# Editing a minibinder against a bacterial phytase-like domain-containing protein

The target was a bacterial phytase-like domain-containing protein: MKKLALFVFIPSIAMAHTYTSSSFHEELGTIKTPEKTLNLSVGIGSGAFHHQNDPADIFYTVTDRGPNIDCGDSPKILGLSYCSKGKVFPVPNFSPTVYRLQLSENNKSSAKILDKIPLKTQSGKLASGISNPNTEMAYDINKNLLKYDVNGFDTEALVVTQAGEFYLADEYGPSIVYADQNGVIKNRFVPKGVKSELNGADYTVTENLPAELRNRQLNRGFEALALSKDEKTLFFMLQSPYKPEKRTVTLYSMDIQSQTINGQWLYELDTPDTFVKDNAKKTRVQNDVKISEIATVGDNELIVLERISKTTKFYKIKLEPNTTEKTVNKELIVNTDDLDKFPTKIEGLAIISPQEWILVNDNDFGIDGDKTRIIRLSLQDK

The starting minibinder was: DEEKDRRMIAALPGLTLDEQFNTIKEVLLRAGQRASDRGDHAEGEALYMAHIAVYALQKRVWELEA

This is the structural model for those sequences.
């Protein structure tokens, strides 16, 4: 008599990463044209940071250059064509601003603003987001060309020291900006050959970055900045390769005390077809794959964000000593395609712990009705 | 003014290649700003577009020299 062996199939239950999301809103103002009304909100989510000695509910964000509309989009957004090439700045006096924020309990309601720290010169003049002459043309809402502003910044990432001072990634130049705890700009680190574009600046300009960085694509400057745990080293990289069809971006390190480049590594971007939700909307090209942030998670260990619009991938890398002969090894930690209804355009990452991250999206200052989301991501070991 | 711009252009032969690019860009920027200040937005835009084109050429030269 054969005994029937009962095979109990117990499916393995993989614990998924979980997240909470809350909205954040700060009104910037209303812009009226003859045919349109534009209700703007502050876009705080170009970068984020959490200091390891702060309470777990405290983090920082930074704005970018302020509301800007591609000239080609001005008929749709503003009701008539304002310009052929460049950007319209509806709020040309907007100042790039650091936010210090407190999460609500369990991220159930909007984060509380603890501080707003606009960037400013040593004389107290507020910075702007107006491009320099080598980036792109800037127009106001009256179709006038905006004058060059040596105090113009397009801030895209930040780190904060124990002393409360800031380092910021800036797309213009490109540059790394050092500011004190009050947002007073002390130094702007630029590629060799760029300093003459900043004549008359009311801050120190230091040409300590590699000259090759002058060759970055337009609007593809520094998007990624991280601070070592001992606060002696900055890590940074461009958003994109120098050529739109390439996949390799150099990651640099700078010794803060000596202001010298002391390391570099090669990072290889994924191919665009691996961004599945973005390709479902339309076929993507290699230049659509961008670095949007980096963050320190350990000694010479970084998280790197690769994104298009819908999909963000979070890779862990370990920086081995001094090699440019091969690309760094990267380990996929999170793909947002695996998270139900995850917000798009993730640009800010604050590491609370190895398993608890704060993320912030880019709302484009509400120009298209997009909203700022503050996301608390809980990672589950597998 | 326009006289300063003419002197800047006249000085080009004595400059390095990068200095020549920077001088031409500055002249175009100044001329574009004057056109904008007069309310000639089409001329101002054209001169800023020319400045951007000169910068693109300068970047191409840097790539070839690397």
């Amino acid at each position: 008599m054969k005994k029937l062996a009962l095979f109990v199939f117990i499916p393995s239950i993989a614990m998924a990463h979980t997240y909470t999301s809350s909205s954040f809103h700060e009104e910037l103002g209303t812009i009226k044209t003859p045919e349109k009304t534009l209700n703007l909100s502050v876009g705080i989510g170009s970068g984020a940071f959490h200091h390891q000695n702060d309470p777990a509910d405290i983090f920082y964000t930074v704005t970018d250059r302020g509301p800007n509309i591609d000239c080609g989009d001005s008929p749709k957004i503003l009701g008539l064509s304002y310009c052929s090439k460049g950007k319209v700045f509806p709020v040309p006096n907007f100042s790039p601003t650091v936010y210090r924020l407190q999460l609500s309990e369990n991220n159930k309601s909007s984060a509380k603003i603890l501080d707003k720290i606009p960037l400013k010169t040593q004389s107290g003049k507020l910075a702007s987001g107006i491009s320099n002459p080598n980036t792109e043309m800037a127009y106001d809402i009256n179709k006038n060309l905006l004058k060059y502003d040596v105090n113009g910044f397009d801030t895209e990432a930040l780190v904060v020291t124990q002393a409360g001072e800031f380092y910021l990634a800036d797309e213009y130049g490109p540059s790394i900006v050092y500011a004190d705890q009050n947002g007073v700009i002390k130094n702007r680190f630029v590629p060799k050959g760029v300093k003459s574009e900043l004549n008359g600046a009311d801050y120190t300009v230091t040409e300590n970055l590699p000259a090759e960085l002058r060759n970055r694509q337009l609007n593809r400057g520094f998007e990624a900045l991280a601070l070592s745990k001992d606060e002696k080293t900055l890590f940074f990289m461009l958003q994109s390769p120098y050529k739109p069809e390439k996949r390799t971006v150099t990651l640099y390190s700078m010794d803060i005390q000596s202001q010298t480049i002391n390391g570099q590594w090669l990072y290889e971007l994924d191919t665009p077809d691996t961004f599945v939700k973005d390709n479902a909307k339309k076929t993507r090209v290699q230049n659509d794959v961008k670095i949007s942030e980096i963050a320190t998670v350990g000694d010479n260990e970084l998280i790197v964000l690769e994104r298009i619009s819908k999909t963000t991938k979070f890779y862990k890398i370990k920086l081995e000593p001094n090699t440019t002969e091969k690309t760094v090894n990267k380990e996929l930690i999170v793909n947002t395609d695996d998270l139900d209804k995850f917000p798009t355009k993730i640009e800010g990452l604050a590491i609370i712990s190895p398993q608890e991250w704060i993320l912030v999206n880019d709302n484009d200052f509400g120009i298209d009705g997009d909203k700022t989301r503050i996301i608390r991501l809980s990672l589950q070991d597998k | 003014d326009e006289e300063k711009d003419r002197r800047m252009i006249a000085a080009l032969p004595g400059l390095t290649l990068d200095e020549q690019f920077n001088t031409i860009k500055e002249v175009l920027l100044r001329a574009g700003q004057r056109a904008s200040d007069r309310g000639d937005h089409a001329e101002g835009e054209a001169l800023y577009m020319a400045h951007i084109a000169v910068y693109a050429l300068q970047k191409r030269v840097w790539e070839l020299e690397a």

Every structure and every verdict on binding here came from computed predictions, not from measurement.

## Trial 1: Glu45Leu

Glu45, on the binder's third helix, hydrogen-bonded to target Ser84 and rested against Met137. From what the model said, Glu45Leu likely diminished binding. No reliable bound structure emerged, but leucine's side chain cannot form hydrogen bonds, which may explain the loss.

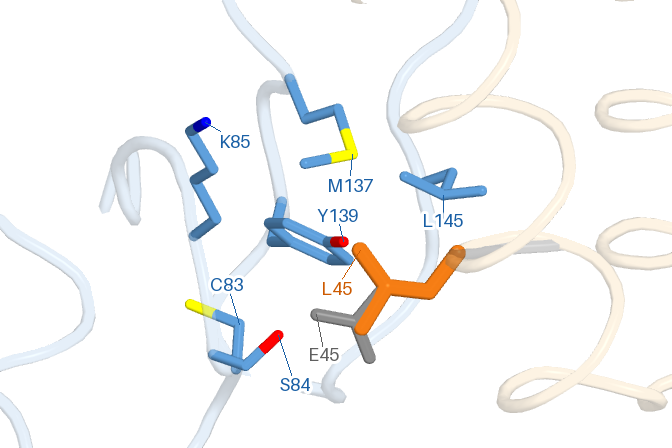
Glu45Leu overlaid on the earlier pose near target Ser84, Met137 and Tyr139, with the old side chain gray, the new one orange and target residues blue. Each close-up shows one of several predicted models, with close polar atoms joined by dashes; some don't hold up in repeat predictions, and the text doesn't count them.

## Trial 2: Trp62Gln

Near the end of that helix, Trp62 lay against target Arg214 and Asn215. The binder bearing Trp62Gln was predicted to underperform the incumbent. Its placement was uncertain; presumably glutamine could not replace the broad face of the indole ring.

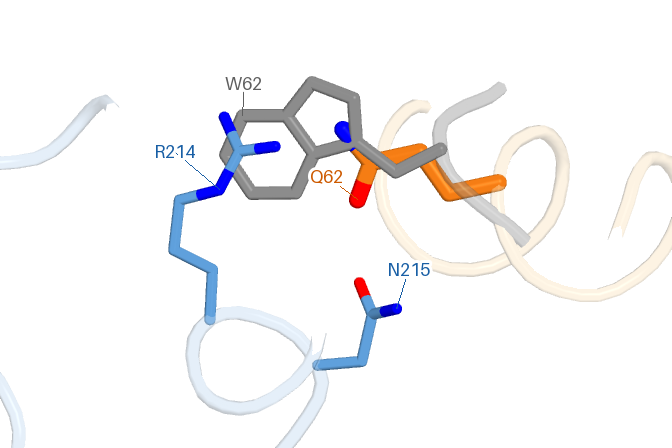
Trp62Gln beside target Arg214 and Asn215.

## Trial 3: Asp37Gln

Over on the binder's second helix, Asp37 formed a salt bridge with target Lys147. On the matter of Asp37Gln, predicted binding suffered. The model settled on no clear arrangement, and the likely cost was the negative charge that had paired with the lysine.

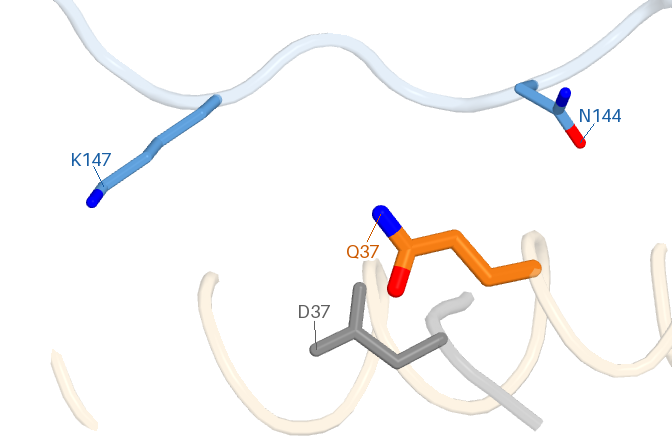
Asp37Gln beside target Asn144 and Lys147.

## Trial 4: Gln33Phe + Glu45Leu

Gln33, on the second helix, only grazed target Lys147 and Tyr148, while Glu45 met target Ser84 and Met137. My guess, from the prediction, was that Gln33Phe + Glu45Leu weakened binding. There was no dependable complex to inspect. Glu45Leu had already fared poorly alone, so phenylalanine's own effect remained unknown.

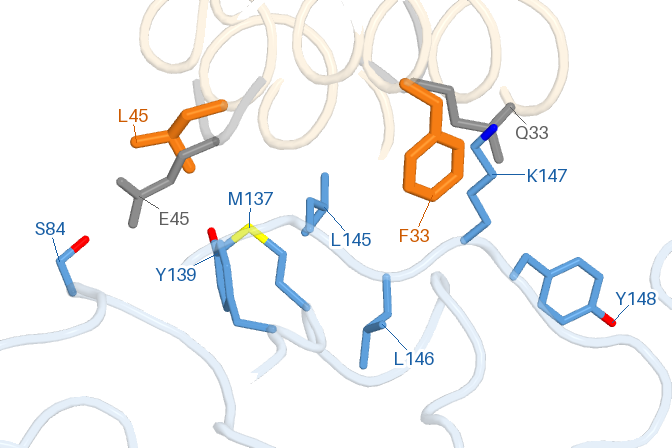
Gln33Phe + Glu45Leu with target Ser84, Met137, Lys147 and Tyr148.

## Trial 5: Lys59Ala

Lys59, on the third helix, touched target Asn215 and hydrogen-bonded to the backbone of Arg216, despite that arginine's nearby positive charge. Lys59Ala left the design a weaker binder in the model. The variant could not be placed with confidence; alanine was probably too short, and its side chain offered no hydrogen-bond donor.

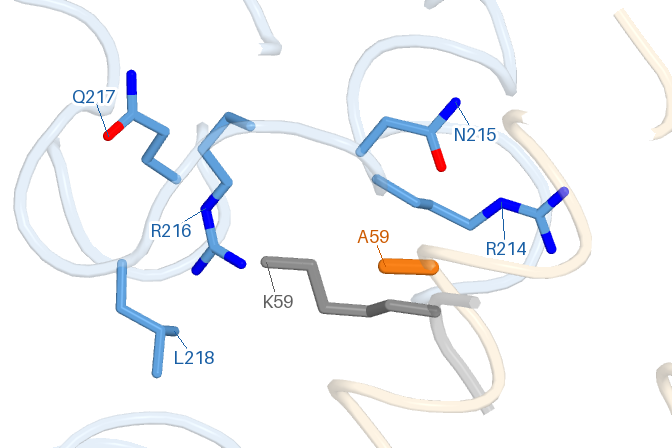
Lys59Ala beside target Asn215 and Arg216.

## Trial 6: Asp18Glu + Lys59Tyr

Here tyrosine replaced the same lysine, facing target Asn215 and Arg216, and glutamate replaced second-helix Asp18, which brushed target Arg214. From what the model said, Asp18Glu + Lys59Tyr likely diminished binding. The new contacts were unresolved. A rigid ring may have suited position 59 less than a flexible chain, though either edit could have been responsible.

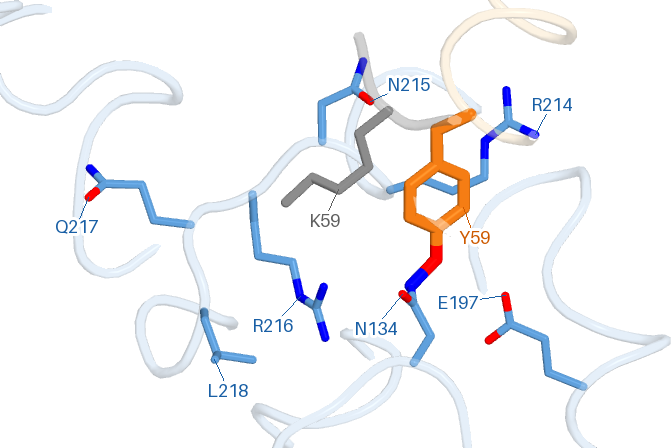
Lys59Tyr beside target Arg214, Asn215 and Arg216.

## Trial 7: His41Tyr + Lys59Arg

His41, early in the third helix, leaned on target Asn144 and hydrogen-bonded to it, while Lys59 met target Asn215 and Arg216. The binder bearing His41Tyr + Lys59Arg was predicted to outperform the incumbent, and both edits were carried forward.

Tyr41 stayed against target Asn144 without the hydrogen bond. Arg59 bonded to the backbones of target Arg214 and Arg216 and lay along Asn215 and Leu218. Elsewhere, binder Ile52 reached target Glu136, while binder Glu45 lost a hydrogen bond to target Ser84, as did binder His51 to the backbone of target Pro133. Arginine's reach and extra donors plausibly outweighed the charge repulsion, but neither edit was tested alone.

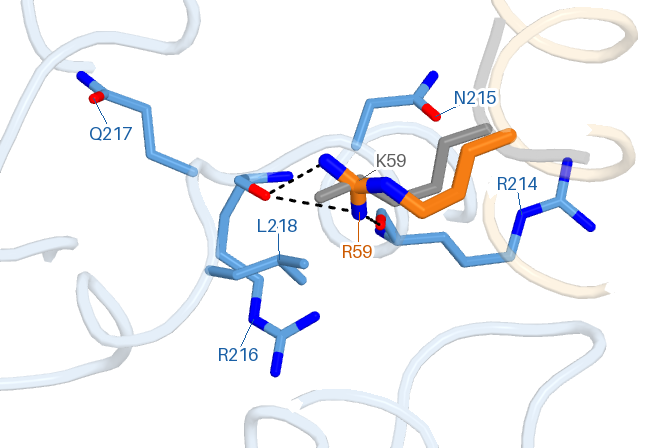
Lys59Arg among target Arg214, Asn215, Arg216 and Leu218.

## Trial 8: Tyr55Phe

In the new incumbent, third-helix Tyr55 sat against target Asn134. With Tyr55Phe, predicted binding suffered, and no trustworthy pose emerged. That packing contact did not explain why the hydroxyl should matter, although a hydrogen bond to target Arg216 in the starting design suggested a polar role.

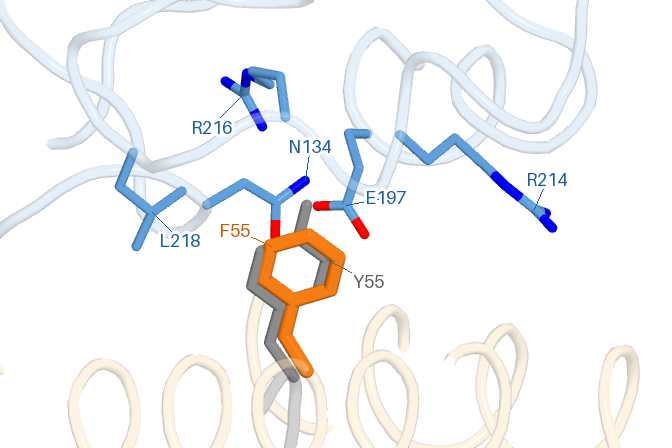
Tyr55Phe near target Asn134, Arg216 and Leu218.

## Trial 9: Gln33Asn

Back on the second helix, Gln33 now only skimmed target Tyr148. My reading of the prediction was that Gln33Asn strengthened binding, and the edit was kept. Asn33 settled against target Lys147, while binder Tyr41 gained contact with target Leu145, and binder Glu45 with target Tyr139. The shorter amide may have let the helices seat more snugly against this loop.

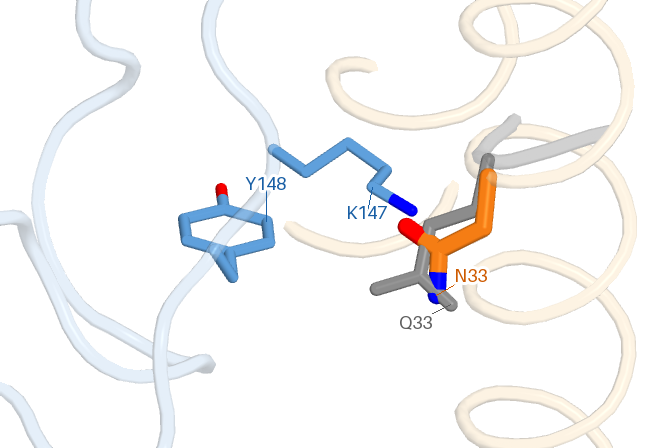
Gln33Asn beside target Lys147 and Tyr148.

## Trial 10: Glu45Asp

By now, binder Glu45 touched target Met137 and Tyr139 and hydrogen-bonded to the latter. Glu45Asp left the design a much weaker binder in the model. Asp45 kept its interactions with Tyr139 but lost Met137, and binder Tyr41 parted from target Leu145. Since the charge was unchanged, length seemed to matter here, alongside the polarity that leucine had lacked.

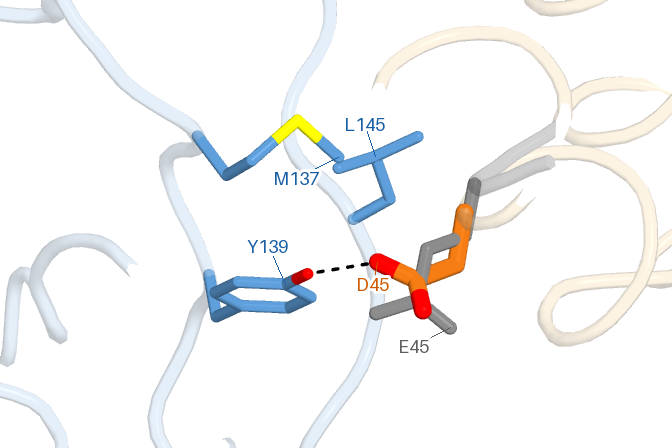
Glu45Asp near target Met137, Tyr139 and Leu145.

## Trial 11: Ile52Phe + Trp62Gln

Along the third helix, Ile52 pressed against target Met137, and Trp62 against target Arg214. From what the model said, Ile52Phe + Trp62Gln likely diminished binding greatly. The bound geometry was uncertain. Trp62Gln had been unfavorable alone in the starting design, and phenylalanine may have added crowding, but their shares could not be separated.

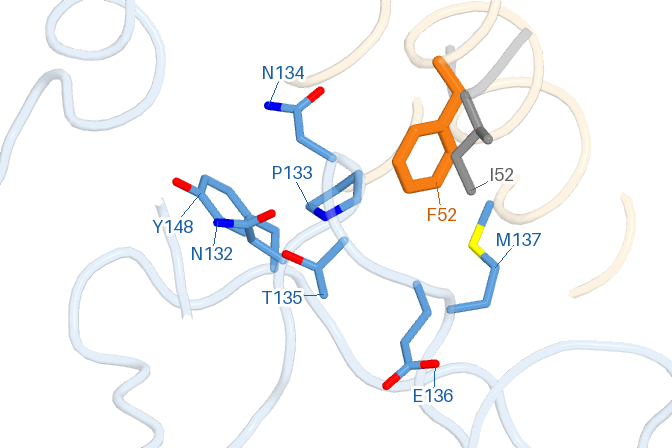
Ile52Phe near target Pro133, Glu136 and Met137.

## Trial 12: Trp62Arg

This edit put arginine in place of the binder's tryptophan resting on target Arg214. The binder bearing Trp62Arg was predicted to fall far short of the incumbent, and it found no convincing pose. As with glutamine, losing the aromatic surface was the likely problem, perhaps compounded by a positive charge facing Arg214.

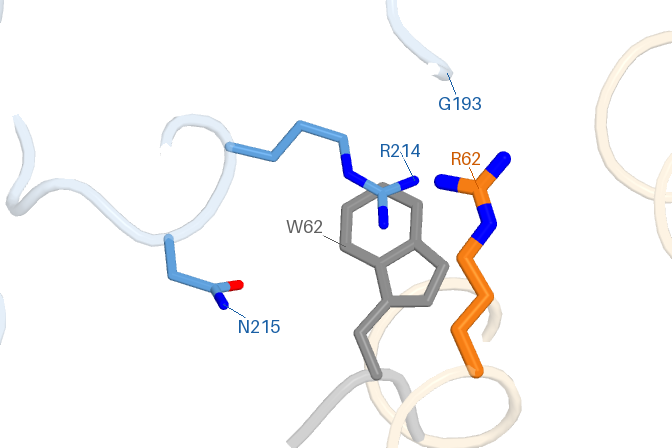
Trp62Arg near target Gly193, Arg214 and Asn215.

## Trial 13: Asn22His + Tyr48Trp

Second-helix Asn22 scarcely reached target Ser196, whereas third-helix Tyr48 nestled among target Met137, Leu145, Lys147 and Tyr148. On the matter of Asn22His + Tyr48Trp, predicted binding suffered badly. Yet His22 touched Ser196 and hydrogen-bonded to it, and Trp48 kept the tyrosine's neighbors while adding target Pro133. The contacts did not explain this result, and neither edit could be singled out.

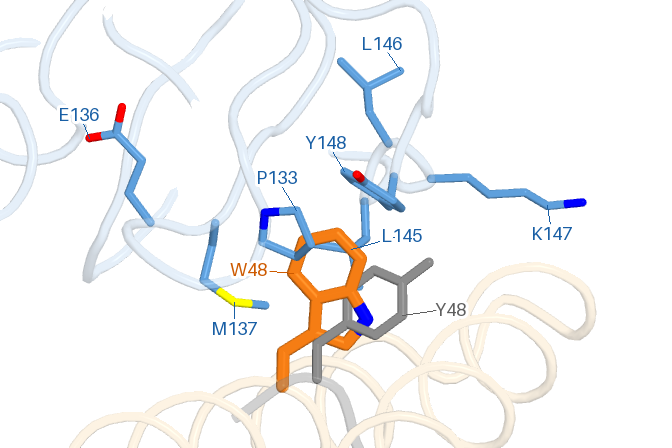
Tyr48Trp among target Pro133, Met137, Leu145, Lys147 and Tyr148.

## Trial 14: Lys25Leu

Lys25, on the second helix, formed a salt bridge with target Glu197 in the incumbent. My guess, going by the model, was that Lys25Leu weakened binding. Leu25 made no lasting contact with the target, so the edit probably gave up a charge pair for nothing in return.

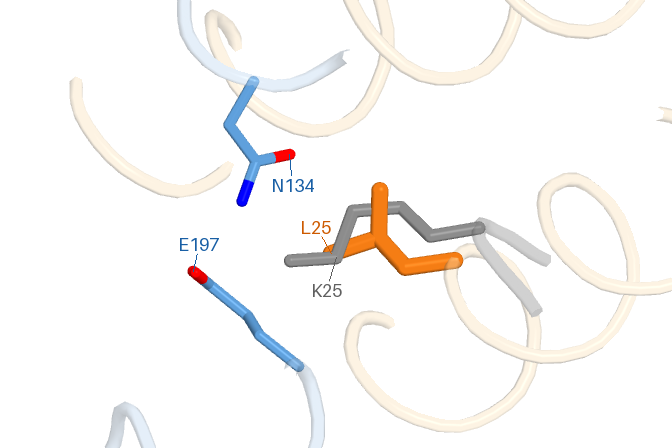
Lys25Leu near target Asn134 and Glu197.

## Trial 15: Ser36Ile

Farther along that helix, Ser36 touched target Lys147. Ser36Ile left the design a stronger binder in the model, and the edit was kept. Ile36 spanned target Leu145 and Lys147, while binder Tyr48 and Ile52 both gained contact with target Pro133. The larger nonpolar side chain probably made a better match for the leucine and the lysine's hydrocarbon stem.

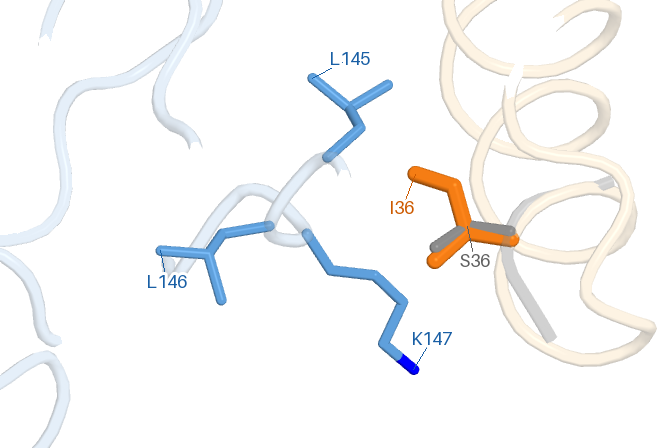
Ser36Ile beside target Leu145, Leu146 and Lys147.

## Gln33Asn + Ser36Ile + His41Tyr + Lys59Arg

The best design of the series carried these edits and was predicted to bind far better than the start, with a confidently modelled interface.

Its sequence was: DEEKDRRMIAALPGLTLDEQFNTIKEVLLRAGNRAIDRGDYAEGEALYMAHIAVYALQRRVWELEA

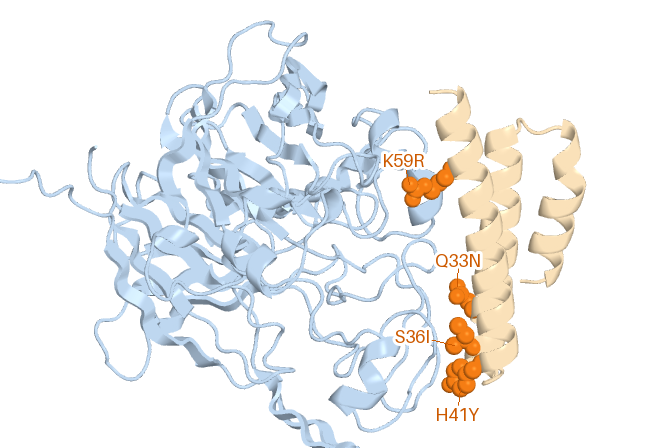
The whole final complex, with the target pale blue, the binder pale orange and the side chains that differ from the start as orange spheres.

So what did this target want from a binder? Along the target's stretch from Pro133 to Tyr148, the predictions favored close packing: a compact asparagine at binder position 33, a nonpolar isoleucine at 36 and a long, polar glutamate at 45. Binder Leu29, Tyr41, Tyr48 and Ile52 completed that surface, though none was tested alone.

Toward target Arg214 through Leu218, they favored tyrosine at binder position 55, tryptophan at 62 and a long hydrogen-bond donor at 59, where arginine did best in the company of Tyr41. They also favored keeping charges paired, binder Lys25 with target Glu197 and binder Asp37 with target Lys147. Binder Glu63 paired with target Lys243 too, but was never varied.

The predictions argued against removing the charge at binder position 25 or 37, shortening Glu45 or making it nonpolar, dropping the hydroxyl of Tyr55, and trading Trp62 for glutamine or arginine. Larger aromatics at 48 and 52 also called for caution, although each appeared only alongside another edit.